The target was a bacterial 6,7-dimethyl-8-ribityllumazine synthase: MTSLEQNHAETHYQLRSCSSKEVHIAIAVAEWNNDITFALRDGALAALEASGVPTENIKVAYVPGAFELTYAAASFLQAETLYDAVIILGCVIRGETSHYDCICDGVSYGITSLNRNASAPVIFGLVTTENKQQALDRAGGKLGNKGTEAALTALKMIDFSCEINQ

The starting design was a 68-residue minibinder: SMEEEIRKFAEELGFTEEEYERMMELIKNGDFEGLYEFIKEKDPDIDLADILNFIVMAMRYKEALENQ

The predicted pose of the binder on its target:
């Protein structure tokens, strides 16, 4: 029964504990598999803008591949702008590389390690699949858009942070 | 609330109350590697982003409990 899943059906999130106009988001996009990752980016941007985050408050940066997303996230966390969340967007398809497990593990551990002490949450928009059709299904296809889901997750985490700091 | 989101995730995966209590123990103890393995054992086919984003949420929940 996946027809009622909030993350799969949601297109926006209404912040309740702070103003969307004051939210700042950083997005790191891997260029490897860019037909997938750019669809993830577009889904994330659409969800943030539909949720009232001003376009000028969203910073998008690009790195070569999924492995570099940890560096990008760490860089955003150390930037002069204080981002309320960082979203990483990537795609790793097993059929394209014999190092699939290594790349997935490296990104997973790297980003999780950042999150243990980060001033802002780093949210995964990482598509990891056996083949390209499975990735397409998760990038605006029949299983939704993992970039959209990542953006909505980021907003929920920001809302929580605003609530506990009042 | 964050606790409501955590329970919703557990319900979607079909956790029993016993499994939910074990998961909450792992979160409160900061055993996020154990949490990853516990969830993966329950649903081996879970999308990686879903489990990792849940862990990020769990980390922030634990931090909030420590500040109460």

The site combined a target strand carrying Phe124 with nearby helices, which presented Ser108, Asn115 and Arg116, the basic Arg138 and Lys146, and the hydrophobic Met157 and Phe160. The binder met it mainly through its fourth helix and the loop before it. Every structure and outcome here came from computation, and none from an assay. Each round was compared with the parent, the best design up to that point.

## Round 1

L52F+V56S+M57I came out far behind in the prediction. In the parent, binder Leu52 and Val56 lay against target Phe124, and binder Met57 against target Met157. The variant could not be placed reliably, so its contacts were unknown. Reshaping this hydrophobic face may have spoiled the fit, but no single substitution could be blamed.

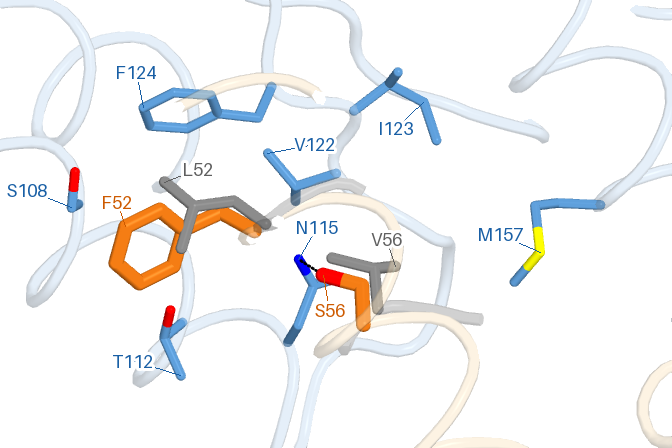
V56S and L52F near target Ser108, Asn115 and Phe124, with old side chains gray, new ones orange and target residues blue. In every panel, a dashed line is a polar contact in that particular model; only those that persist from model to model count as bonds in the text.

## Round 2

M2P+K8R+N53Q was predicted to impair binding severely, and no dependable complex emerged. Binder Met2 had rested on target Met157 and Phe160, while binder Lys8 had no consistent partner. Binder Asn53 had hydrogen-bonded to the backbone of target Phe124, a bond that the longer glutamine might not reproduce.

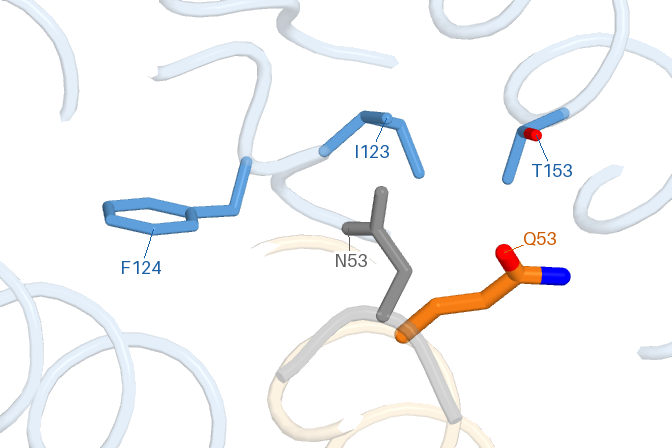
N53Q with target Ile123, Phe124 and Thr153.

## Round 3

R60E came out behind in the prediction. Binder Arg60 had donated a hydrogen bond to the backbone of target Ala118 and leaned on target Met157. Glutamate kept only the Met157 contact. It probably lost the bond while offering nothing in exchange, and put a negative charge beside a nonpolar surface.

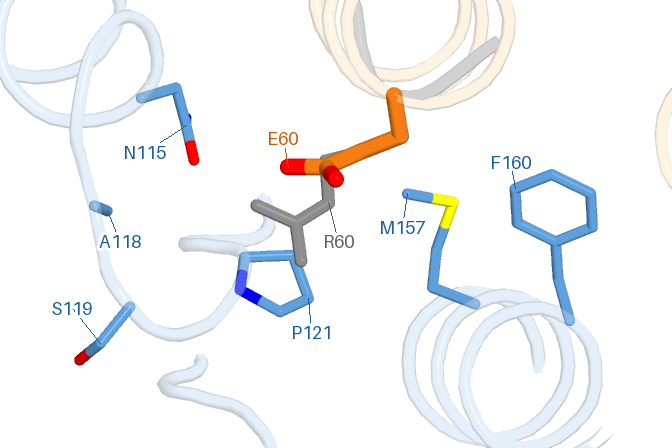
R60E with target Asn115, Ala118, Pro121 and Met157.

## Round 4

A49S left predicted binding essentially unchanged. Like the alanine, binder Ser49 sat against target Phe124, and its hydroxyl added a hydrogen bond to the backbone of target Leu126. That bond may only have repaid the cost of taking the hydroxyl out of water. The parent was kept.

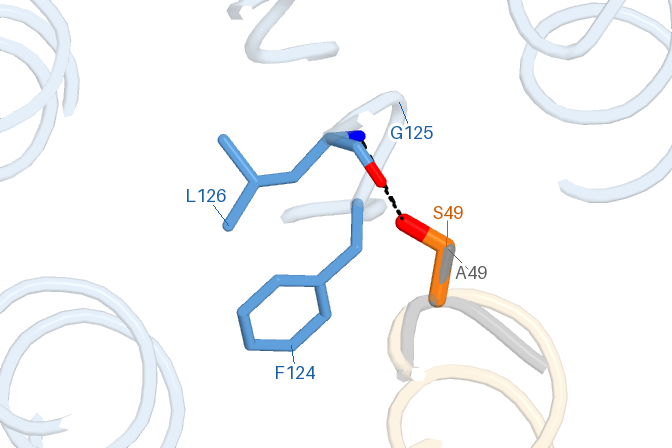
A49S with target Phe124, Gly125 and Leu126.

## Round 5

With A49K, the design fell far behind in the prediction and had no trustworthy placement. Alanine and serine had both fitted against target Phe124. A long, charged lysine probably found too little room so close to the strand.

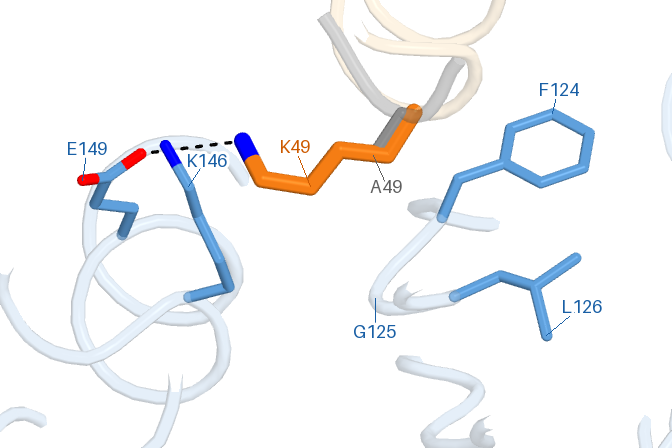
A49K with target Phe124, Leu126, Lys146 and Glu149.

## Round 6

N53A was predicted to impair binding sharply. The binding mode became uncertain once binder Asn53 lost the amide that had bonded to the backbone of target Phe124, along with the bulk that had touched that residue. This lone substitution suggested that the asparagine anchored the helix to the strand, and it could also account for round 2.

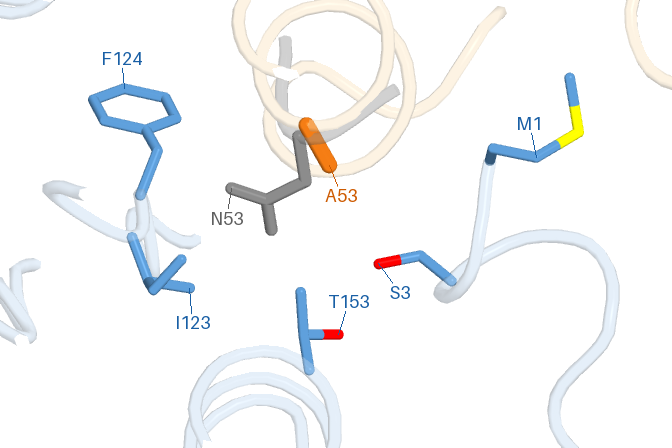
N53A with target Ile123, Phe124 and Thr153.

## Round 7

K8L+E12H+L52D came out behind in the prediction. Binder position 8 still had no regular partner, and binder His12 only grazed target Thr2 and Glu5. Binder Asp52 hydrogen-bonded to target Ser108, where leucine had simply packed, and still touched target Phe124, but binder Val56 lost its Phe124 contact. A carboxylate beside an aromatic ring was a plausible cost, though it was not tested alone.

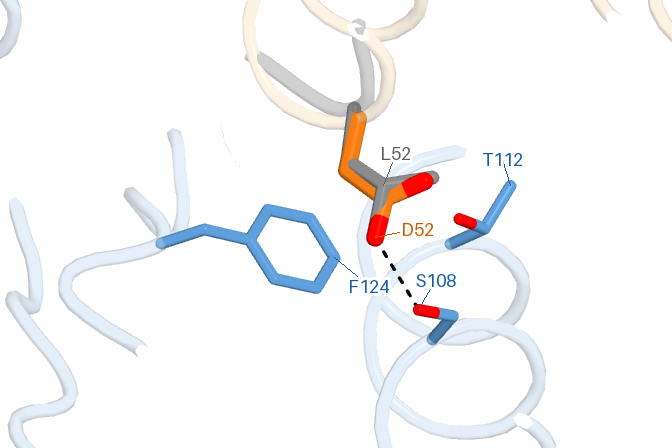
L52D with target Ser108, Thr112 and Phe124.

## Round 8

M59Y was predicted to impair binding. Binder Met59 had lain across target Asn115 and Arg116. Tyrosine stayed on Arg116 and hydrogen-bonded to its backbone, but gave up Asn115. The rigid ring seemed to follow this surface less well than the flexible methionine.

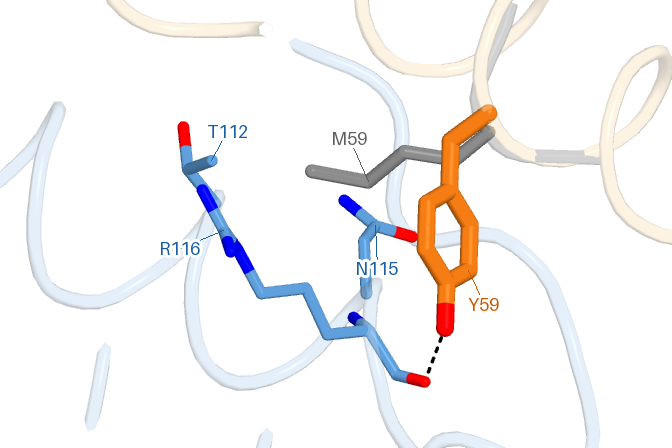
M59Y with target Thr112, Asn115 and Arg116.

## Round 9

The prediction put M57S behind the parent. Binder Met57 had been seated against target Met157, which serine scarcely reached. The short, polar side chain probably left this hydrophobic spot poorly covered.

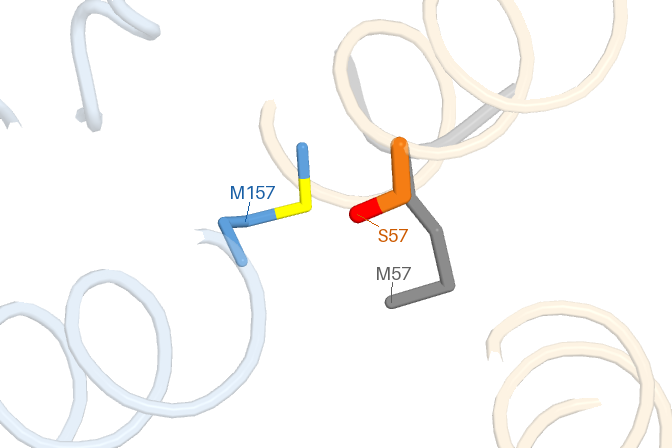
M57S with target Met157.

## Round 10

E12M+F32G+V56P came out far behind in the prediction, without a credible docked structure. Binder Glu12 had made no lasting contact, and binder Phe32 had only brushed target Arg116, whereas binder Val56 had met target Asn115 and Phe124. Glycine and proline both tend to destabilize helices, so the binder's own fold may have suffered.

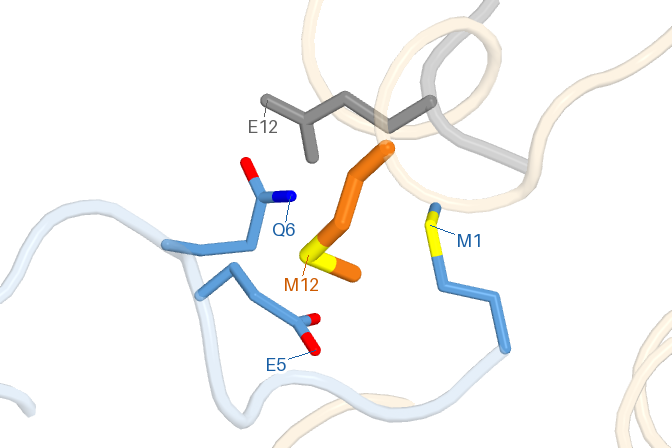
E12M with target Met1, Glu5 and Gln6.

## Round 11

L48P+M59L+R60L was predicted to impair binding greatly, and its position on the target was unresolved. Binder Leu48 had only skimmed the target, but proline there could have disturbed the start of the fourth helix. Binder Met59 and Arg60, the partners of target Arg116 and Ala118, changed too, so the causes could not be separated.

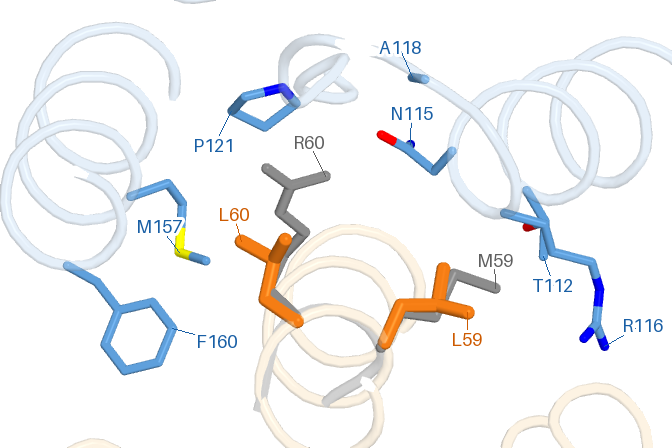
R60L and M59L with target Asn115, Arg116, Ala118 and Met157.

## Round 12

D47W+D50Y+R60W trailed far behind in the prediction and gave no reliable complex. Binder Asp47 had formed salt bridges with target Arg138 and Lys146, and binder Asp50 had also paired with Lys146. The aromatics removed both acids and added bulk, including at binder position 60. Lost charge pairing, crowding or both could have been responsible.

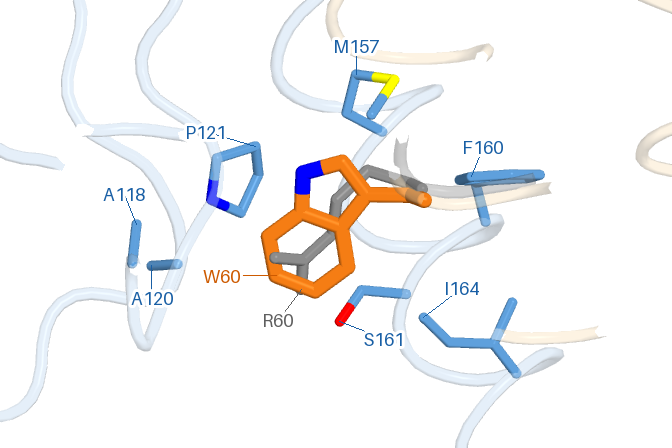
R60W with target Ala118, Pro121, Met157 and Phe160.

## Round 13

For L48S+D50Q+L52M, predicted binding was much poorer, and the binder's placement was in doubt. Glutamine could not preserve the salt bridge from binder Asp50 to target Lys146, although it removed a charge close to target Glu149. Serine stripped hydrophobic bulk from binder position 48. The part played by binder Met52, replacing a leucine on target Ser108 and Phe124, was unclear.

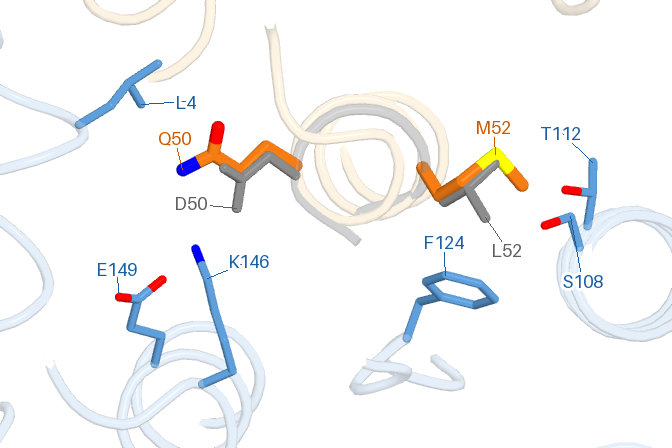
L52M and D50Q with target Ser108, Phe124, Lys146 and Glu149.

## Round 14

E12H+D50A+M57T came out far behind in the prediction, with no contacts that could be trusted. Binder Asp50 again lost the charge that had paired with target Lys146, and binder Met57, the partner of target Met157, was shortened. The second change echoed round 9, but the individual shares were unknown.

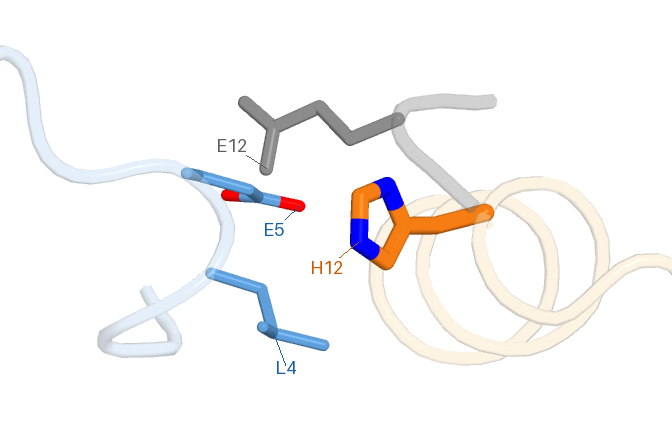
E12H with target Leu4 and Glu5.

## Round 15

M2A+K8L+N53W was predicted to impair binding heavily, and no convincing arrangement was found. Alanine trimmed binder Met2, which had covered target Met157 and Phe160. Tryptophan displaced the Asn53 amide that tied the binder to target Phe124, which, given round 6, may have been enough by itself.

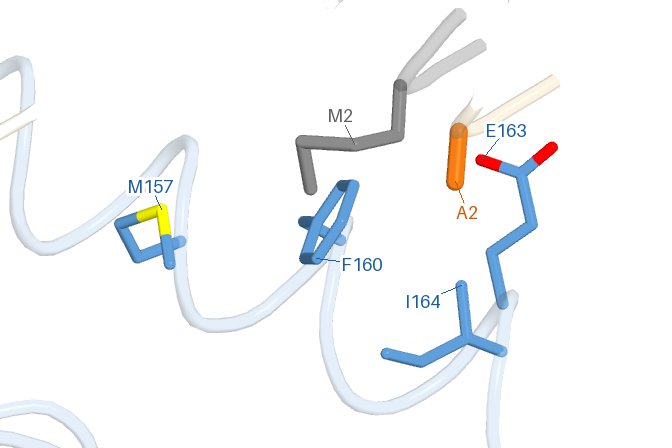
M2A with target Met157, Phe160, Glu163 and Ile164.

## Round 16

M59L came out behind in the prediction. Binder Leu59 touched target Asn115 and Arg116 just as methionine had, so the contacts did not explain the loss. Together with round 8, it hinted at a preference for a slender, unbranched side chain.

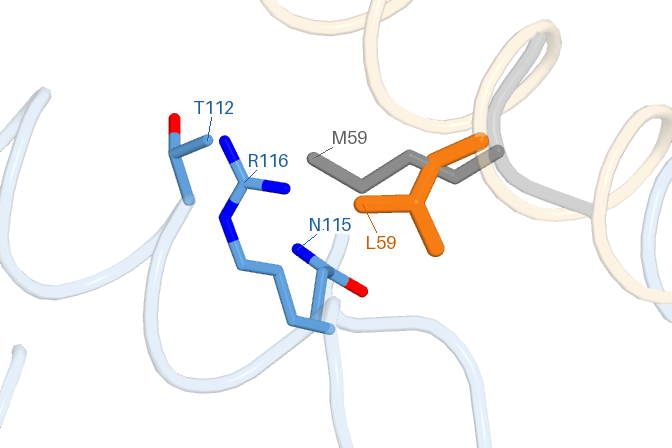
M59L with target Thr112, Asn115 and Arg116.

## Round 17

D47Q came out level with the parent in the prediction and was not carried forward. Binder Gln47 gave up the salt bridges to target Arg138 and Lys146, but still lay against both and hydrogen-bonded to the backbone of target Thr128. Binder Val56 also slipped off target Phe124. The new bond may have offset these losses, and the charge at binder position 47 appeared dispensable.

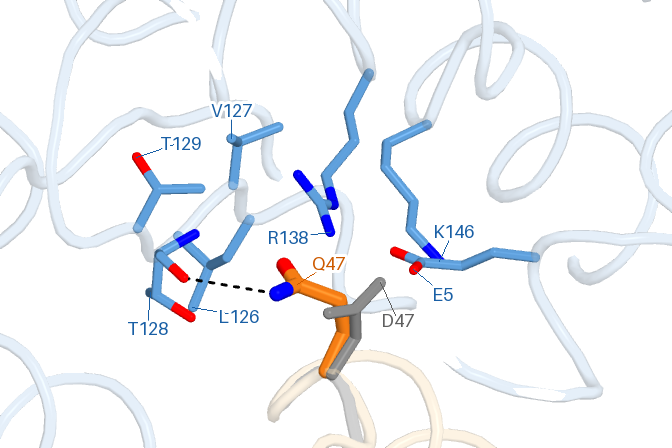
D47Q with target Thr128, Arg138 and Lys146.

## Round 18

R60F was predicted to improve binding and became the new parent. Binder Phe60 lost the arginine's hydrogen bond to target Ala118, kept target Met157, and gained packing against target Asn115 and Pro121. Glutamate had lost the same bond without such gains, so this spot seemed to reward a ring covering its largely nonpolar surface. Leucine and tryptophan had been tried here only in combinations and could not be judged separately.

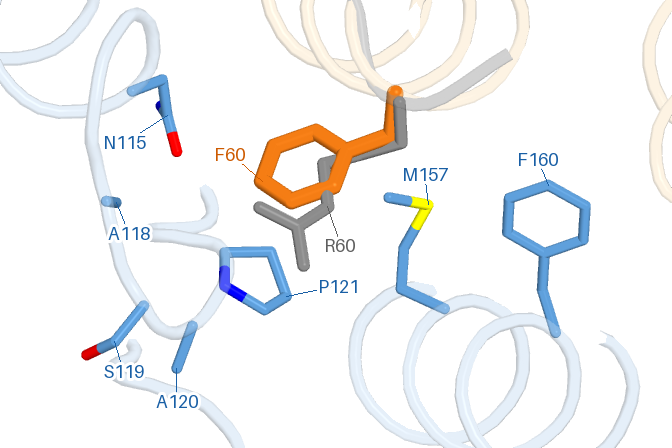
R60F with target Asn115, Ala118, Pro121 and Met157.

## Round 19

A49S+L52M+V56I, made on the Phe60 parent, came out ahead in the prediction and was kept. Binder Ser49 remained on target Phe124, without the hydrogen bond seen in round 4, and binder Met52 retained the leucine's contacts with target Ser108 and Phe124. Binder Ile56 kept target Asn115 but left Phe124, which binder Leu48 now packed against. The hydrophobic face may have settled into a closer fit, but the gain could be credited only to the set.

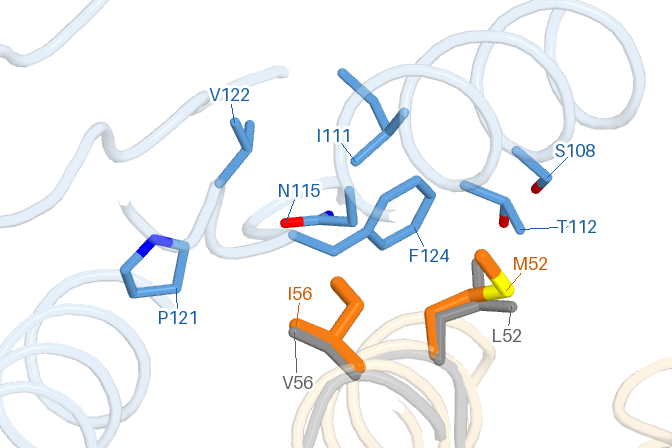
V56I and L52M with target Ser108, Ile111, Asn115 and Phe124.

## The final design

The best design carried A49S+L52M+V56I+R60F: SMEEEIRKFAEELGFTEEEYERMMELIKNGDFEGLYEFIKEKDPDIDLSDIMNFIIMAMFYKEALENQ

It came out far ahead of the start in the prediction, with a confidently modelled interface. Its first helix also contributed through unchanged residues: binder Glu5 formed a salt bridge with target Lys156, and binder Phe9, Glu12 and Leu13 gathered around target Leu4.

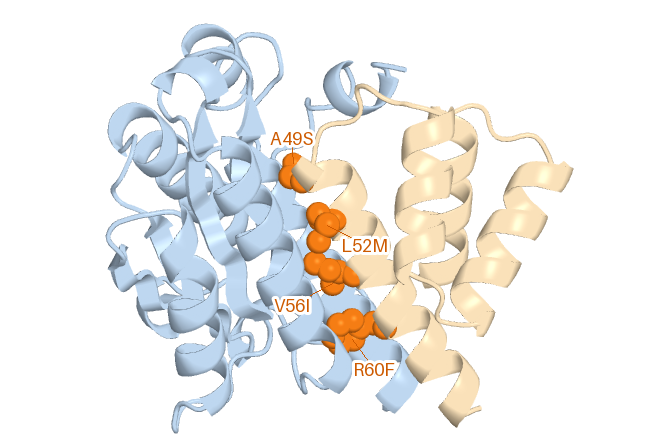
The final complex, with the target pale blue, the binder pale orange and the side chains that differ from the start as orange spheres.

## What the target wanted

The predictions favored a helix laid against target Phe124, with binder Asn53 bonding to its backbone, a small alanine or serine at binder position 49, and hydrophobic side chains at 48, 52 and 56. Further along, they favored binder Met57 on target Met157, binder Met59 across target Asn115 and Arg116, and binder Phe60 against target Pro121 and Met157. Binder Asp50, paired with target Lys146, looked worth keeping, although it was changed only in combinations, while binder position 47 accepted aspartate or glutamine.

On the binder, the predictions argued against removing Asn53, and against lysine at 49, serine at 57, leucine or tyrosine at 59 and glutamate at 60. Combinations that put proline in the fourth helix also fared badly. No variant that gained a hydrogen bond came out ahead, whereas both predicted improvements came with new packing contacts.